Target: the DUF3316 domain-containing protein from Photobacterium.

Target sequence: MMIKLLSAVVLAGMSLSVQAFSWTSYQDTRHFTAAAGSDKAQVTQQGVSLSKTIQTATPRQLKRSLGIYDHGLRSRSVNVSQTQLVVQEFFTQSGTPQYQAIVKVSYNYDVQNRSRD

Starting minibinder: SEEEVEELIEELEDLLFVIFIQAQQAFAEVSVATLQSRGYSDEEAEAIVARVRRAREEFERAYERLKALLRSQ

Structure prediction before any mutation:
């Protein structure tokens, strides 16, 4: 009785430990307003510059800038799959054009699958 | 130790990167259209935007200088 009970507990504990090291992958998108102003070429270039800056970021820089605070996050898994630049035109009440550049960042990260958090 | 200094420099570079990203968003949110919707005249809004643009340019220069300093270590 007691030896069989101890064996079942050990096997169950070992099984749970193996399961606790698996990961779930997430994909999400975040927007950054990169620039605004009256000069479309300048606004567009500032958007391109921010997009390139984000694409060269380290996983730690991405984690912090994207605000990824999940418990069990695998920090080195944070990566950018693509960026998109959107330049929008707005008009003031006087009809003067204004521009805004938005960088849309698509990114991935892995979180450890642990049920007891 | 030299290893501890290198780790601190990396932390400072990562912090500086986050500050840069957040500052760019804050600067970009100040626009003539946004200020007009809050009741500023065209003239007032343009003056504020010009001051914010100058502040952004000064920040970007300081950011590049700090980056260069950290990399020189």
């Amino acid at each position: 009785m007691m030896i069989k009970l101890l064996s079942a507990v050990v096997l169950a504990g070992m099984s749970l430990s193996v399961q606790a090291f698996s990961w779930t992958s997430y994909q999400d998108t975040r927007h950054f307003t990169a620039a605004a102003g009256s000069d479309k070429a300048q606004v567009t270039q500032q958007g391109v510059s921010l997009s390139k800056t984000i694409q060269t970021a380290t996983p730690r820089q991405l984690k912090r800038s994207l605000g990824i605070y999940d418990h069990g996050l695998r920090s080195r898994s944070v990566n950018v799959s693509q960026t998109q630049l959107v330049v929008q035109e707005f008009f003031t009440q006087s009809g003067t054009p204004q521009y805004q550049a938005i960088v849309k960042v698509s990114y991935n990260y892995d979180v450890q699958n642990r049920s007891r958090d | 130790s030299e290893e501890e200094v290198e780790e601190l420099i990396e932390e400072l570079e990562d912090l500086l990167f986050v500050i840069f990203i957040q500052a760019q968003q804050a600067f970009a949110e100040v626009s003539v259209a946004t200020l007009q919707s809050r009741g500023y005249s065209d003239e007032e809004a343009e003056a504020i935007v010009a001051r914010v643009r100058r502040a952004r340019e000064e920040f970007e220069r300081a950011y590049e200088r700090l980056k260069a300093l950290l990399r020189s270590q």

All structures and effects on binding here are computed predictions, not measurements.

How does the binder mutation p.Arg53His change binding to the target?

Result: Predicted binding stays about the same. Arg53, in the binder's third helix, has no lasting contact, whereas histidine hydrogen-bonds to the target's Gln42. Binder Asp14 also gains a salt bridge to target Arg64, but neither addition brings a clear benefit, and the starting sequence remains the working design.

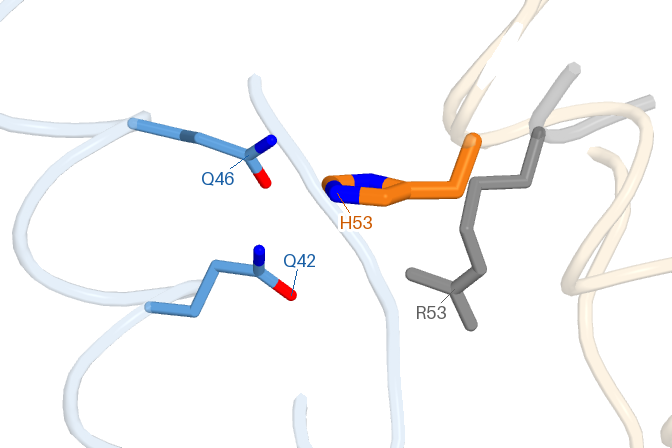
p.Arg53His near target Gln42 and Gln46, with the old side chain gray, the new one orange and target residues blue. Here and below, any dashes link polar atoms that lie close in one sampled model; some don't hold up in repeat predictions, and the text doesn't count them.

Which binds more strongly, p.Asp42Glu/p.Arg53Gln or the working design?

Result: The variant is predicted to be stronger and becomes the working design. In the third helix, Asp42 only grazes target Ser94, while the longer glutamate hydrogen-bonds to target Thr92, Ser94 and Thr96. Binder Gln53 settles against target Gln42. Better reach toward those hydroxyl-bearing residues may help, though neither mutation is tested alone.

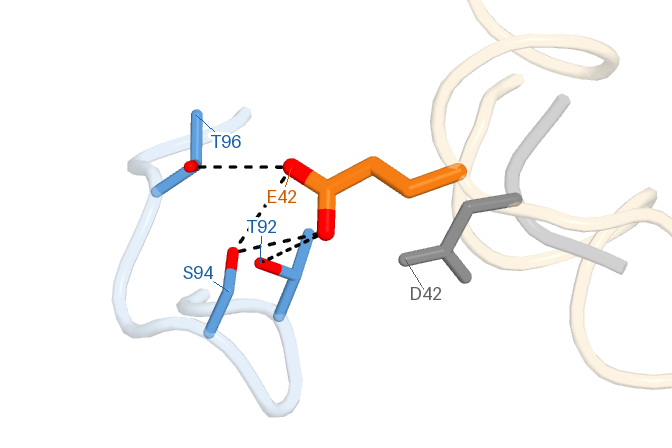
p.Asp42Glu with target Thr92, Ser94 and Thr96.

A basic question: what does p.Ala33Leu do to affinity?

Result: It raises predicted affinity and is kept. Alanine in the second helix makes no steady contact, but leucine reaches Phe90, Thr92 and Gln98 on the target's strands. Covering this partly hydrophobic surface plausibly outweighs the lost contact between binder Gln53 and target Gln42.

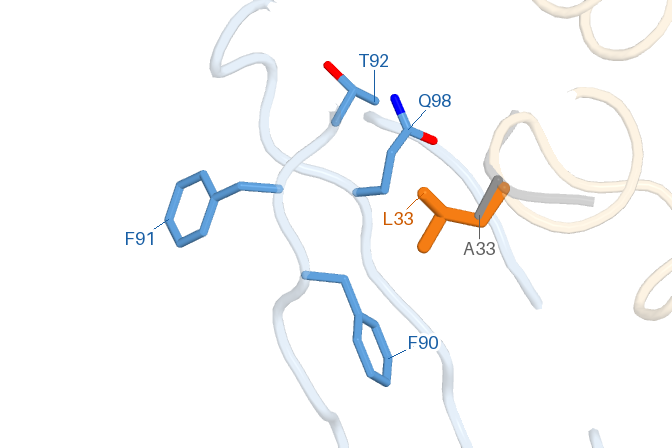
p.Ala33Leu with target Phe90, Phe91, Thr92 and Gln98.

What effect does p.Ile21Val/p.Gln36Glu have on binding?

Result: Modelled binding is essentially unchanged, so the pair is dropped. Valine in the first helix preserves isoleucine's hydrophobic contact with target Phe32. In the second helix, Gln36 only brushes target Thr92, while glutamate rests against it and hydrogen-bonds to the target's Gln93 backbone, without evident net gain.

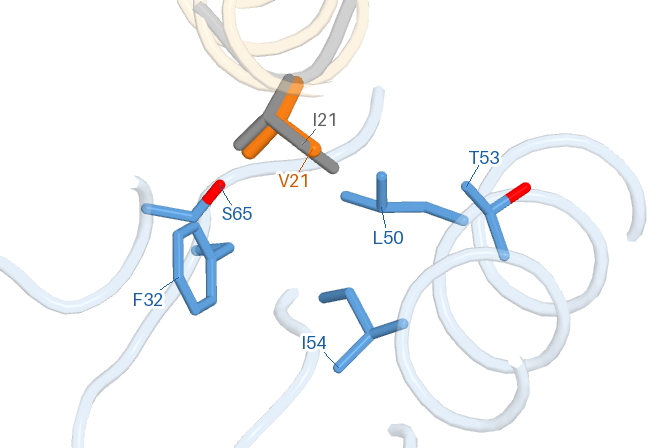
p.Ile21Val with target Phe32, Leu50, Thr53, Ile54 and Ser65.

How does p.Arg56Lys rank against the working design?

Result: They look equivalent in the prediction, and arginine stays. Both positively charged side chains reach from the third helix to hydrogen-bond with the target's Ala34 backbone, which may explain the tie. Lysine also hydrogen-bonds to target Gln46, where arginine simply rests against it.

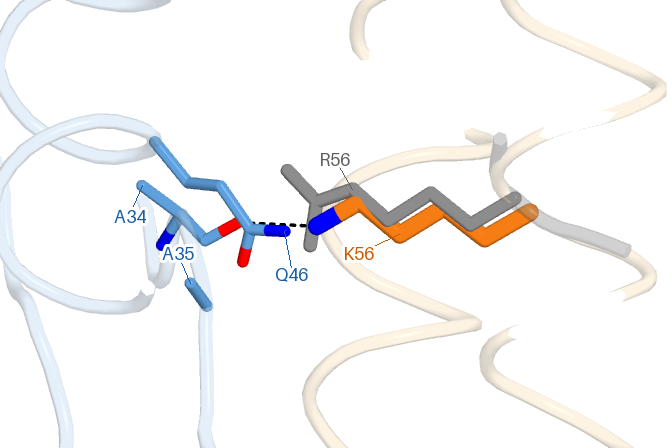
p.Arg56Lys with target Ala34, Ala35 and Gln46.

What happens to affinity with p.Phe17Val/p.Phe20Tyr?

Result: Expected affinity holds level, and the pair is not adopted. In the first helix, valine keeps Phe17's contact with target Gln61 but gives up Thr53 and Ala57. Tyrosine adds target Leu50 to Phe20's contact with Thr53. Binder Ile21 also reaches Leu50, while binder Glu10 loses its salt bridge to target Arg60, so gains and losses may cancel.

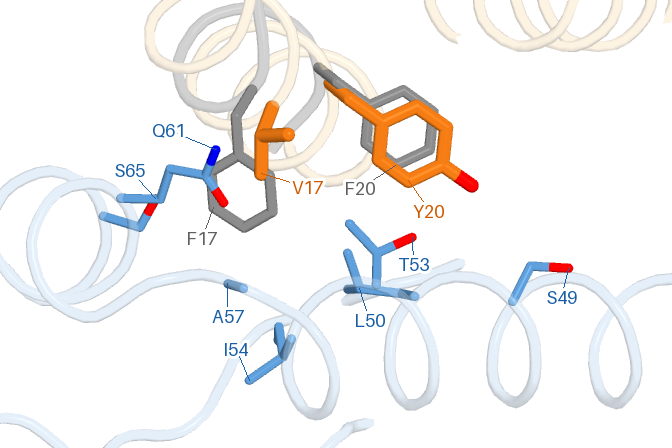
p.Phe17Val/p.Phe20Tyr with target Leu50, Thr53, Ala57, Gln61 and neighbours.

How does p.Gln24Met/p.Leu33Glu/p.Gln36Arg/p.Glu42Asp alter binding?

Result: Predicted binding barely moves, and the working design stands. Methionine lies against target Leu50 as Gln24 does, and Arg36 stays peripheral. Glu33 forfeits leucine's packing, while Asp42 hydrogen-bonds to target Thr92 and the Ser94 backbone but misses Thr96. The contacts do not explain the tie, which cautions against calling Leu33 or Glu42 indispensable.

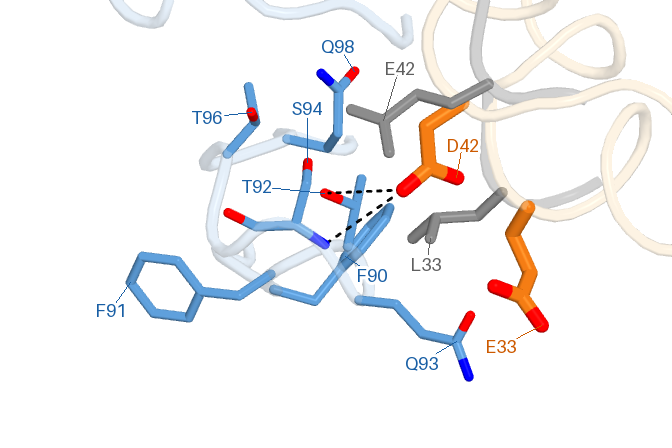
p.Leu33Glu/p.Glu42Asp with target Phe90, Thr92, Ser94, Thr96, Gln98 and neighbours.

Which is stronger, p.Phe20Tyr alone or the working design?

Result: Neither has a predicted edge, so phenylalanine stays. Both rings lie against Thr53 on the target's helix, and the added hydroxyl finds no hydrogen-bond partner on the target.

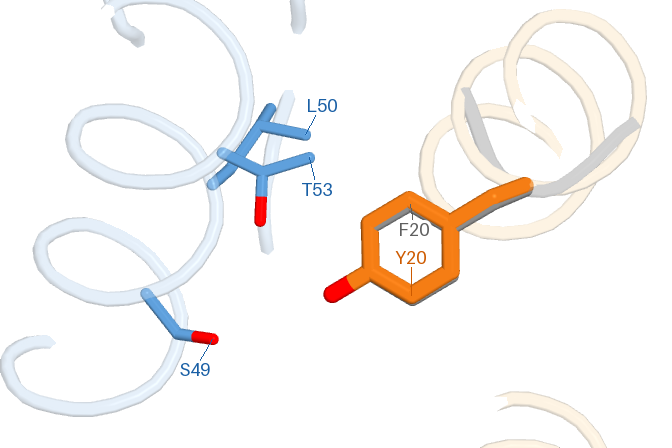
p.Phe20Tyr with target Ser49, Leu50 and Thr53.

What does p.Glu13Phe/p.Glu42Ala do to affinity?

Result: It reduces predicted affinity and is discarded. Position 13, in the first helix, only skims target Gln61 with either side chain. Ala42 cannot make glutamate's hydrogen bonds to target Thr92, Ser94 and Thr96. That loss is the likelier cause, since aspartate, which keeps part of the network, is tolerated in an earlier combination.

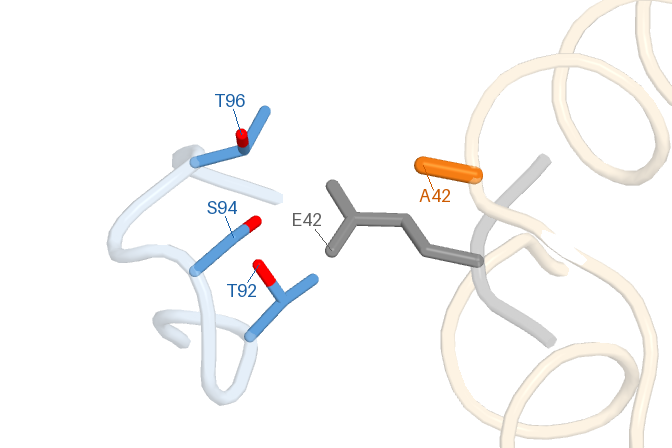
p.Glu42Ala with target Thr92, Ser94 and Thr96.

In brief, how does p.Phe20Tyr/p.Gln24Ala change binding?

Result: It boosts predicted binding, and both mutations carry forward. Gln24, in the first helix, presses on target Leu50, whereas alanine only grazes it. Binder Tyr20 now reaches Leu50 as well as Thr53, and binder Ile21 gains target Leu50 and Ile54. Since tyrosine alone makes no difference, the smaller residue at 24 probably matters, perhaps by letting its neighbours settle onto this hydrophobic patch.

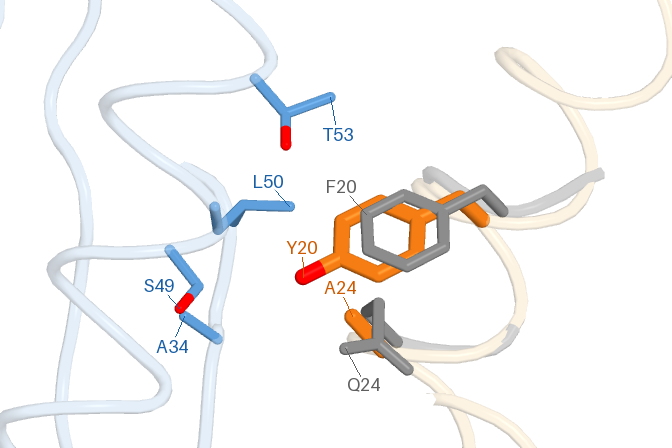
p.Phe20Tyr/p.Gln24Ala with target Ala34, Ser49, Leu50 and Thr53.

Where does p.Glu46Gln rank beside the working design?

Result: The prediction puts them level, and the mutation is set aside. This third-helix position sits at the interface's edge, where glutamate brushes target Thr96 and Gln98 and glutamine only Thr96. Its charge seems to matter little.

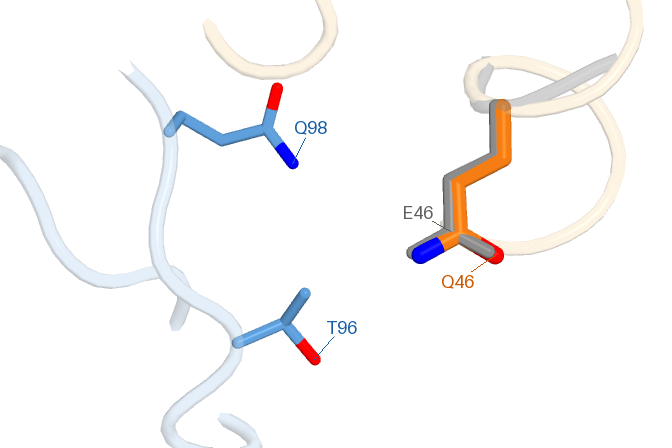
p.Glu46Gln with target Thr96 and Gln98.

And what does p.Gln36Met/p.Glu46Gln do to affinity?

Result: It leaves computed affinity much as it is, and neither mutation is kept. Methionine, like Gln36, scarcely meets target Thr92, so its hydrophobic side chain apparently has little to cover. Binder position 46 again stays at the fringe.

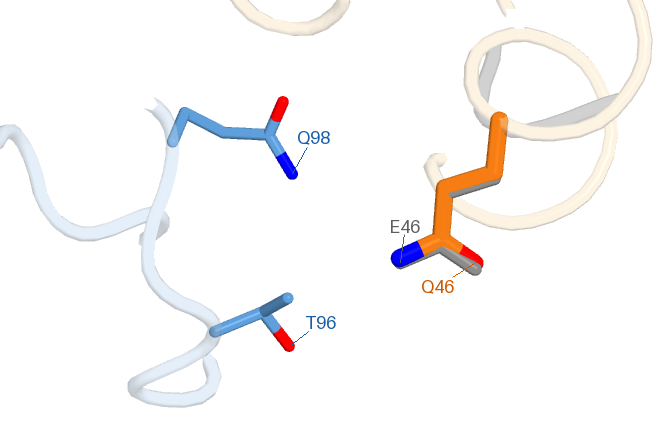
p.Glu46Gln, from the paired variant, with target Thr96 and Gln98.

How does binding respond to p.Glu13Asp/p.Ala28Tyr?

Result: Predicted binding falls sharply, and the pair is rejected. Asp13 turns a glancing contact with target Gln61 into a hydrogen bond. Ala28, in the first helix, fits against target Thr33, Ala34 and Ala35; tyrosine loses Ala34 but hydrogen-bonds to target Gln100. Meanwhile binder Ile21 loses target Leu50, and binder Gln25 loses target Phe32. The bulky ring may wedge the helix away from the strand, though it is not tested alone.

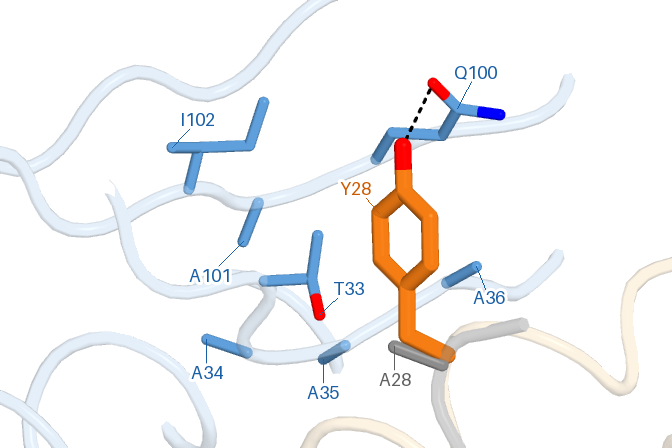
p.Ala28Tyr with target Thr33, Ala34, Ala35, Gln100 and neighbours.

Which binds more strongly, p.Glu6Arg/p.Asp14Phe/p.Phe17Val/p.Glu46Gln or the working design?

Result: The variant appears stronger in the prediction and takes over as the working design. In the first helix, Phe14 trades aspartate's salt bridges to target Arg60 and Arg64, and its hydrogen bond to Gln61, for packing against those same residues. Binder Glu11 picks up the bridge to Arg60. Val17 retains only target Gln61, binder position 6 stays off the target, and 46 remains marginal. An aromatic ring suits the long arginine and glutamine side chains, making Phe14 a plausible contributor, but no variant isolates it.

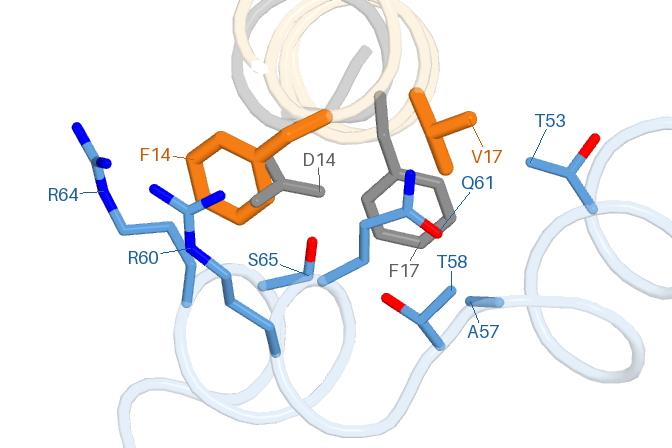
p.Asp14Phe/p.Phe17Val with target Thr53, Ala57, Arg60, Gln61, Arg64, Ser65 and their neighbour Thr58.

What becomes of affinity with p.Glu11Arg/p.Ile21Ser?

Result: Predicted affinity drops steeply, and the variant is abandoned. It has no reliably modelled binding position, so only the old contacts can guide an explanation. Arginine puts a positive charge where Glu11 pairs with target Arg60. Small, polar serine replaces an isoleucine nestled among target Phe32, Leu50, Thr53, Ile54 and Ser65. Either change could do harm.

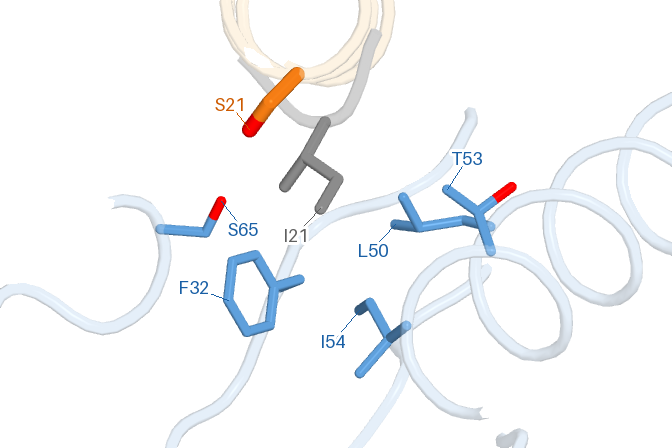
p.Ile21Ser, laid onto the earlier design's pose, with target Phe32, Leu50, Thr53, Ile54 and Ser65.

How does p.Glu11Lys/p.Glu29Lys/p.Val32Ile/p.Gln46Glu affect binding?

Result: It erodes predicted binding, so the working design stays. Lys11 loses glutamate's salt bridge to target Arg60. Binder position 29 has no steady contact either way, Ile32 meets target Gln98 as valine does, and 46 remains peripheral. The charge reversal at 11 is the leading suspect, consistent with the arginine variant, although neither isolates it.

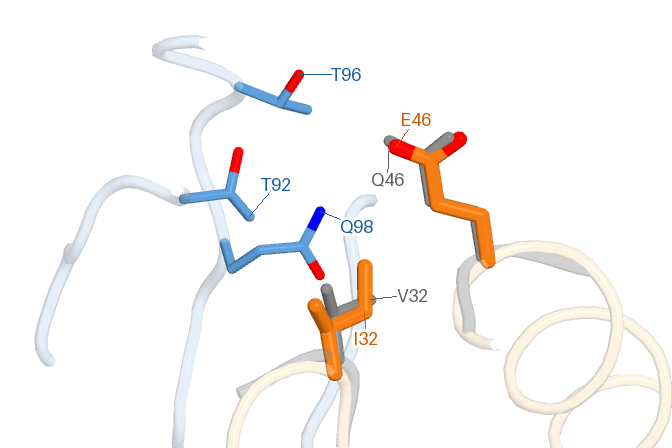
p.Val32Ile/p.Gln46Glu with target Thr92, Thr96 and Gln98.

The best design overall carries p.Glu6Arg/p.Asp14Phe/p.Phe17Val/p.Phe20Tyr/p.Gln24Ala/p.Ala33Leu/p.Asp42Glu/p.Glu46Gln/p.Arg53Gln. It is predicted to bind far better than the start, with a confidently modelled interface.

Its sequence: SEEEVRELIEELEFLLVVIYIQAAQAFAEVSVLTLQSRGYSEEEAQAIVARVQRAREEFERAYERLKALLRSQ

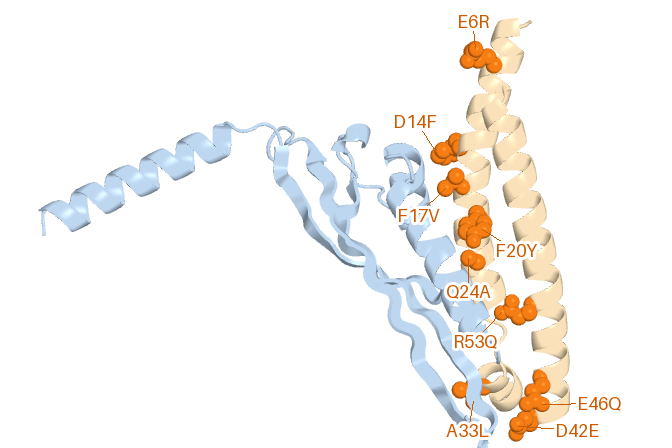
The whole final complex, with the target pale blue, the binder pale orange and side chains that differ from the start as orange spheres.

What does this target want from a binder?

The predictions favor a first helix with a branched hydrophobic residue at 21 against target Phe32, Leu50 and Ile54, an aromatic ring at 20, and small residues at 24 and 28. Near target Arg60, Gln61 and Arg64, they favor phenylalanine at binder position 14, accompanied by valine at 17 and an acid at 11.

From the other helices, they favor leucine at 33 against target Phe90, an acid at 42 for target Thr92, Ser94 and Thr96, and arginine or lysine at 56 for the target's Ala34 backbone. Binder positions 36 and 46 appear permissive.

The changes to avoid, each seen only in combination, are a positive charge at binder position 11, serine at 21, a bulky ring at 28 and alanine at 42. Extra hydrogen bonds alone do not ensure better predicted binding.